User: A lysine on the DUF4224 domain-containing protein from Rhodanobacteraceae borders a largely nonpolar site. What suits an 88-residue minibinder there?

Target: MDQPNHIIDADHLRKISGKKSVAAIRRWASRQGIRCGDGAAGPWTTLEALNFALGVPISPAANDSYGGDIL

Starting binder: SLMRLRREARRIIRELKRINDPDHEITIEVAIALARYMIRHHTLSDKAIDFLDNLIELSKDDPKLSRALRRLVRVHREFKAVVAALNS

Modelled complex:
Amino acid sequence: MDQPNHIIDADHLRKISGKKSVAAIRRWASRQGIRCGDGAAGPWTTLEALNFALGVPISPAANDSYGGDIL
Amino acid sequence: SLMRLRREARRIIRELKRINDPDHEITIEVAIALARYMIRHHTLSDKAIDFLDNLIELSKDDPKLSRALRRLVRVHREFKAVVAALNS
Repeated sequence: MDQPNHIIDADHLRKISGKKSVAAIRRWASRQGIRCGDGAAGPWTTLEALNFALGVPISPAANDSYGGDIL
Repeated sequence: SLMRLRREARRIIRELKRINDPDHEITIEVAIALARYMIRHHTLSDKAIDFLDNLIELSKDDPKLSRALRRLVRVHREFKAVVAALNS
């Protein structure tokens, strides 16, 4: 949970997409703009790729000056 | 006010971090990222909100998680209203 490029495996892709088959997961991911790799256990992605597709990148580009910039 | 909404979003992040739910760990991480983005930028895209709505449906088996996600949607709506009022 604390690694910045956490791998999202096929099982977790099923859980966040609500899809059951590999083909359905790949179609769902394509519609979302989520880049996926081909793995032996099925498609996989990263948390960074998922958040990028959602327009909310994980990276604290401003060093997350949480106490400075947004206060 | 924006300060109150930022505090509420920070509370949601803390609540999400306390949820121990391996079946929904990615949902939790996405929700934290969305909350952090709202604190910084006050706005989520319609795509992000639609995704969050789907996560709420998919997390019904975890009432603590689904409640936290619904609170996050509510905070987003309040952020939008405050920002709209400031730009009027």

Reply: All structures and binding outcomes here are computed, not measured. The binder meets the site mainly through its second and third helices. Each trial makes substitutions in the parent sequence, the best binder so far.

User: Does leucine in place of Phe51 strengthen binding?

Reply: No, predicted binding weakens. In helix 3, Phe51 rests against the target's Trp28, Leu50 and Leu54. Leucine may be too small there, though the variant cannot be placed reliably.

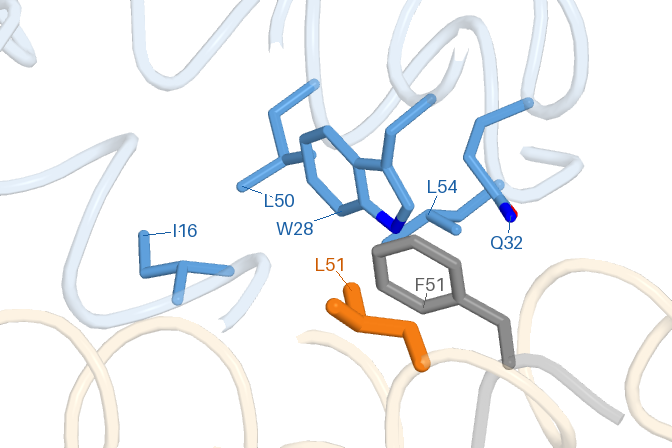
Leucine (orange) in place of Phe51 (gray), with target Trp28, Leu50 and Leu54 (blue). Dashes in these pictures mark polar contacts in a single prediction; only those that persist from model to model count as bonds in the text.

User: Classify asparagine in place of Ile28 as affinity-enhancing, affinity-reducing or neutral.

Reply: Affinity-reducing, by prediction. Ile28, in helix 2, has no consistent target contact, and the variant's placement is uncertain. Contacts don't explain the loss; perhaps isoleucine supports the binder's fold.

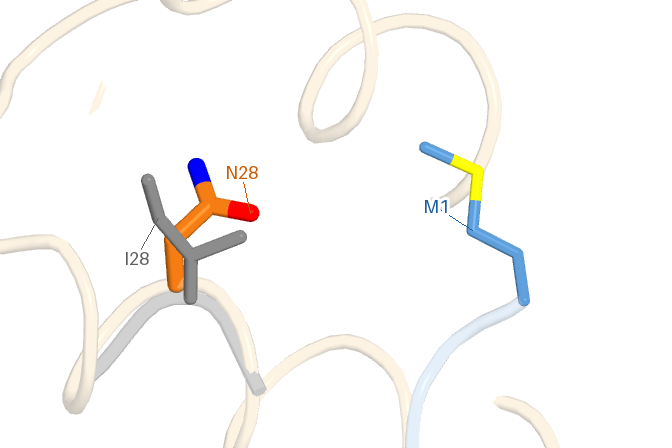
Asparagine in place of Ile28, with target Met1.

User: With leucine in place of Glu29, is the target bound more or less avidly?

Reply: Far more avidly in the predictions, making this the parent sequence. From helix 2, glutamate touches target Met1 and Leu47, while leucine touches Asp2, His6 and Leu47. An uncharged, nonpolar side chain probably fits better between a leucine and an aspartate.

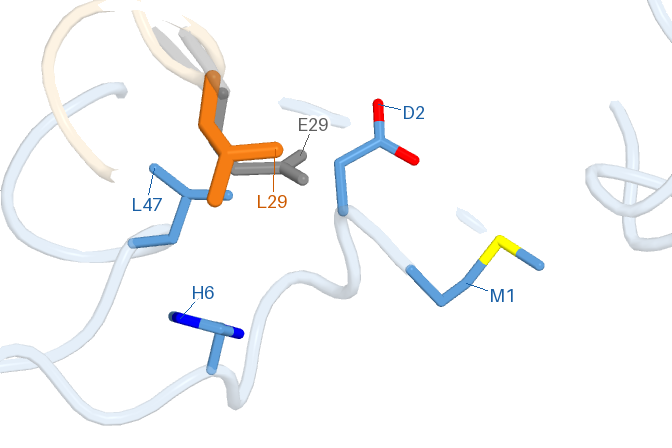
Leucine in place of Glu29, with target Met1, Asp2, His6 and Leu47.

User: Does asparagine in place of Tyr37 make a stronger or weaker binder?

Reply: Much weaker, as modelled. Both helix 2 side chains reach target Val56, but asparagine presumably covers it less well than a ring. The binder's Leu29 also loses target Asp2.

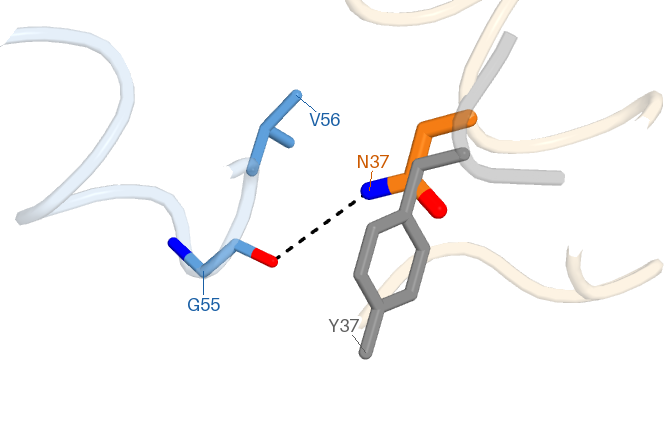
Asparagine in place of Tyr37, with target Gly55 and Val56.

User: Does methionine in place of Leu29 improve binding?

Reply: No, computed binding weakens. Methionine keeps target His6 and Leu47 but loses Asp2, suggesting that branched leucine fills this spot better.

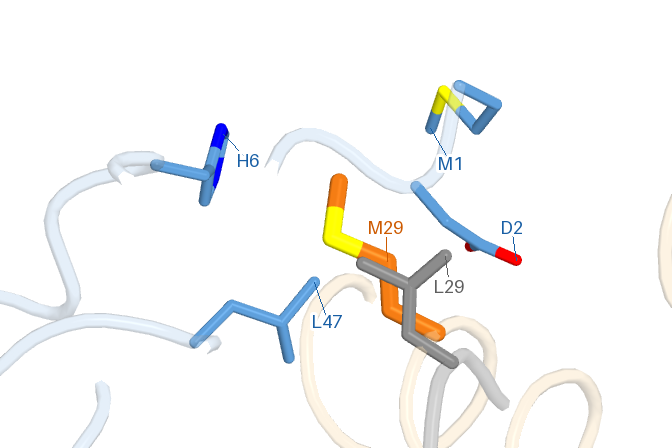
Methionine in place of Leu29, with target Asp2, His6 and Leu47.

User: Classify this combination: serine in place of Val30, valine in place of Arg36, serine in place of Lys47 and tryptophan in place of Leu58.

Reply: Strongly affinity-reducing, by prediction. In the parent sequence, Val30 touches target Leu50, Arg36 pairs with target Asp2, Lys47 hydrogen-bonds to the target backbone at Gln32 and Ala53, and Leu58 lies along target Ile16, Ser17 and Gly18. No dependable complex emerges, and the blame cannot be divided.

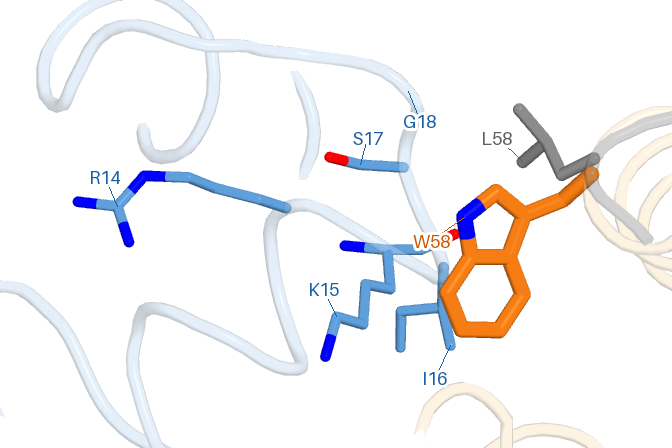
Tryptophan in place of Leu58, overlaid on the earlier pose, with target Ile16, Ser17 and Gly18.

User: Is binding more or less avid with alanine in place of Leu29?

Reply: Far less avid, as computed. Alanine retains target Leu47 but seems too short to reach Asp2 and His6.

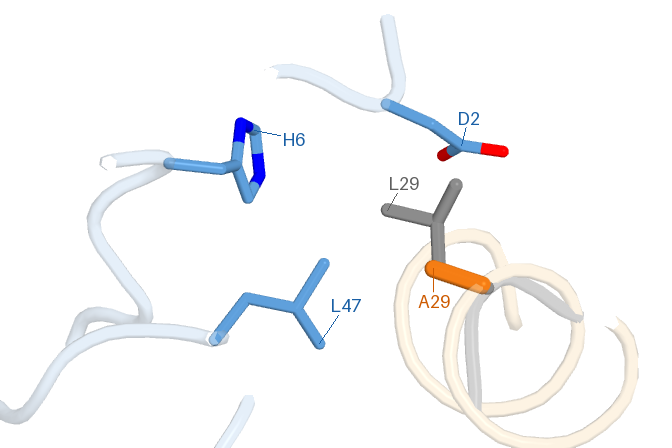
Alanine in place of Leu29, with target Asp2, His6 and Leu47.

User: Is the binder stronger or weaker with tyrosine in place of Ile13?

Reply: Much weaker, by prediction. Ile13, in helix 1, makes no persistent target contact, and the variant has no reliable placement. The bulky ring might disturb the binder's own packing.

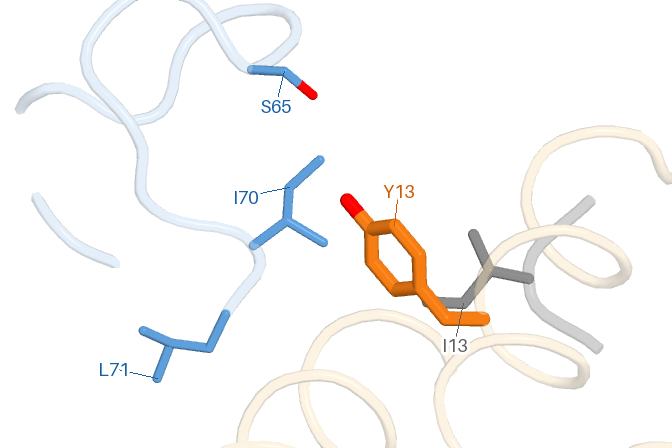
Tyrosine in place of Ile13, with target Ser65, Ile70 and Leu71.

User: Does methionine in place of Leu58 bring stronger binding?

Reply: No, predicted binding weakens sharply. Methionine keeps target Ile16 but trades Ser17 and Gly18 for Lys15. Binder Asn54 gains a hydrogen bond to the target's Ile16 backbone, while binder Leu29 loses target Asp2. Leucine may better match the surface around the glycine.

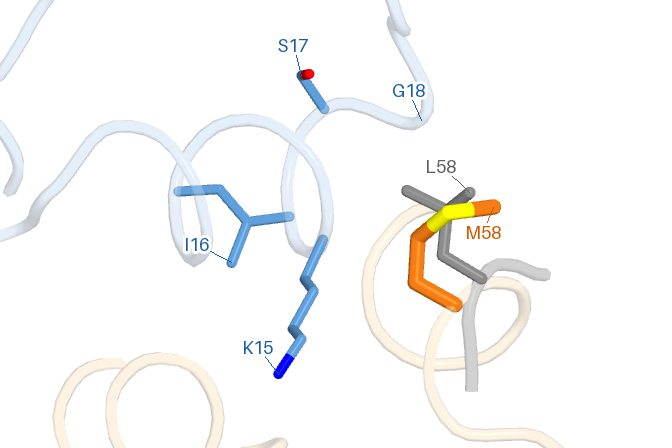
Methionine in place of Leu58, with target Lys15, Ile16, Ser17 and Gly18.

User: Classify glutamate in place of Lys17, lysine in place of Ile32, serine in place of Ala33 and valine in place of Leu34, together.

Reply: Affinity-enhancing, as modelled, so this becomes the parent sequence. Lys32 forms a salt bridge with target Asp2 and Ser33 hydrogen-bonds to target Asn51, partners only grazed before. Val34 keeps target Val56, and binder Tyr37 gains target Pro57. Position 17 loses its salt bridge to target Asp69, and binder Asp23 its packing against target Lys15. The new polar contacts may help, but this trial isolates no substitution.

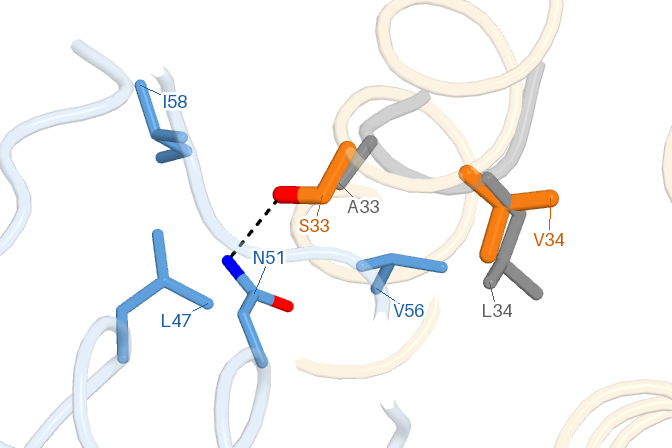
Serine in place of Ala33 and valine in place of Leu34, with target Asn51 and Val56.

User: Does asparagine in place of Leu55 make binding more or less avid?

Reply: More avid, by prediction, and it joins the parent sequence. Leucine leans on target Ile16, whereas asparagine hydrogen-bonds to its backbone, plausibly anchoring helix 3. Binder Ser45 gains a hydrogen bond to the target's Leu54 backbone, and binder Lys47 switches one from the target's Ala53 backbone to Arg31's. Binder Phe51 loses target Trp28 and Gln32.

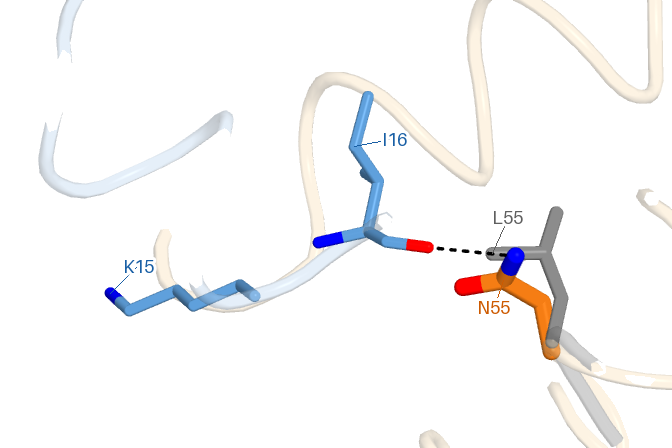
Asparagine in place of Leu55, with target Lys15 and Ile16.

User: Is binding stronger or weaker with alanine in place of Ser33?

Reply: Neither; predicted binding is about on par, so serine stays. Alanine only brushes target Asn51 and Val56, and binder Lys47 loses its bond to target Arg31. Serine's hydrogen bond to Asn51 appears dispensable.

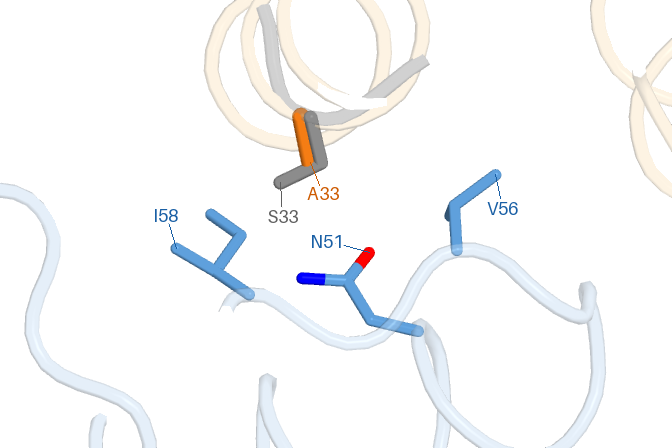
Alanine in place of Ser33, with target Asn51 and Val56.

User: Does binding strengthen with aspartate in place of Glu17, glutamate in place of Arg36, phenylalanine in place of Tyr37 and leucine in place of Phe51?

Reply: No, computed binding weakens greatly. Position 17 still lacks a steady partner, Phe37 keeps target Val56 and Pro57, and Leu51 adds target Trp28 to Ile16 and Leu54. Glu36 loses the salt bridge to target Asp2 and may repel it, though the individual effects cannot be separated.

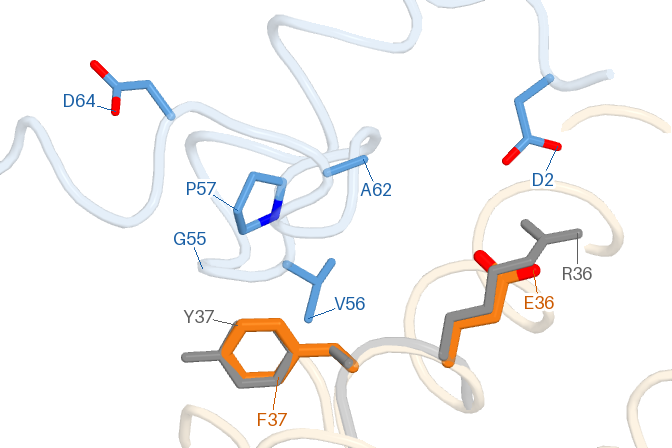
Phenylalanine in place of Tyr37 and glutamate in place of Arg36, with target Asp2, Val56 and Pro57.

User: Classify threonine in place of Leu29, alanine in place of Val30, isoleucine in place of Ala48 and isoleucine in place of Phe51, together.

Reply: Strongly affinity-reducing, by prediction, with no trustworthy complex. Ala48 only skims target Leu54 and Val56, while Leu29, Val30 and Phe51 cover target Leu47, Leu50 and Leu54 respectively. Shrinking those side chains together probably costs nonpolar packing.

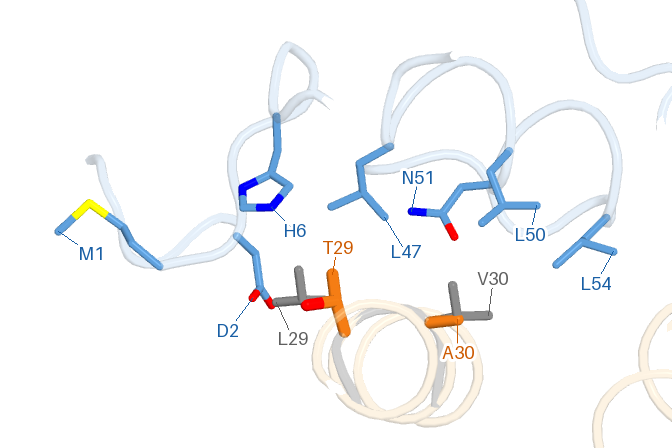
Alanine in place of Val30 and threonine in place of Leu29, overlaid on the earlier pose, with target Leu47 and Leu50.

User: Is the target held more or less avidly with tyrosine in place of Ile26?

Reply: Less avidly, as modelled. This helix 2 position keeps target Ile8 and His12, adding His6 and a hydrogen bond to Ile7's backbone. However, both it and binder Phe51 lose target Ile16, and binder Glu25 loses its hydrogen bond to target His6. The losses apparently outweigh the gains.

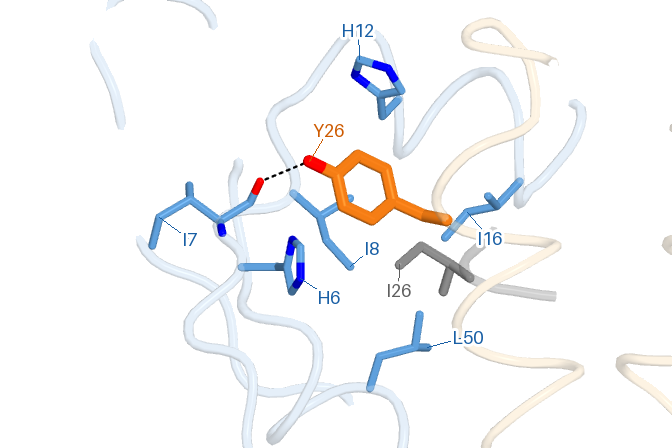
Tyrosine in place of Ile26, with target His6, Ile7, Ile8, His12 and Ile16.

User: Does arginine in place of Lys47 give a stronger or weaker binder?

Reply: Neither; expected binding is about the same, so lysine stays. From helix 3, both hydrogen-bond to the target backbone at Arg31 and Gln32 and touch Gln32 and Leu54. Either long, positive side chain seems to serve.

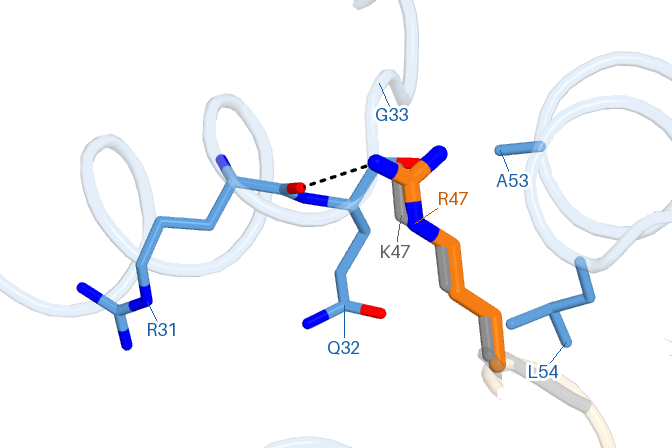
Arginine in place of Lys47, with target Arg31, Gln32 and Leu54.

User: Which design is best overall?

Reply: This one: SLMRLRREARRIIRELERINDPDHEITILVAKSVARYMIRHHTLSDKAIDFLDNNIELSKDDPKLSRALRRLVRVHREFKAVVAALNS

It carries Glu17, Leu29, Lys32, Ser33, Val34 and Asn55, and is predicted to bind far better than the start, with a confidently modelled interface.

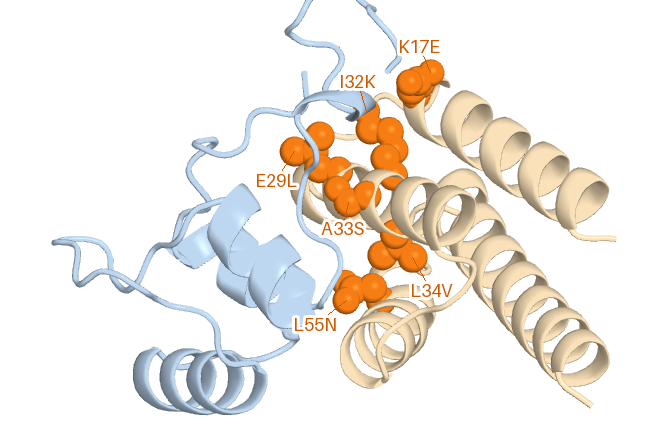
The final complex, with the target pale blue, the binder pale orange and side chains differing from the start as orange spheres.

User: What does this target want from a binder?

Reply: The predictions favor closely fitted nonpolar side chains: Ile26 against target Ile8 and Ile16, Leu29 against target His6 and Leu47, and Leu58 beside target Gly18. They also favor rings at 37, over target Val56 and Pro57, and at 51, against target Ile16 and Leu54.

Asparagine at 55 and lysine or arginine at 47 suit the target's backbone. Val30 on target Leu50 and positive charges at 32 and 36 near target Asp2 look useful, though that evidence comes from combined substitutions.

The predictions disfavor a small or acidic residue at 29, methionine at 29 or 58, losing either ring, tyrosine at 13 or 26, and asparagine at 28.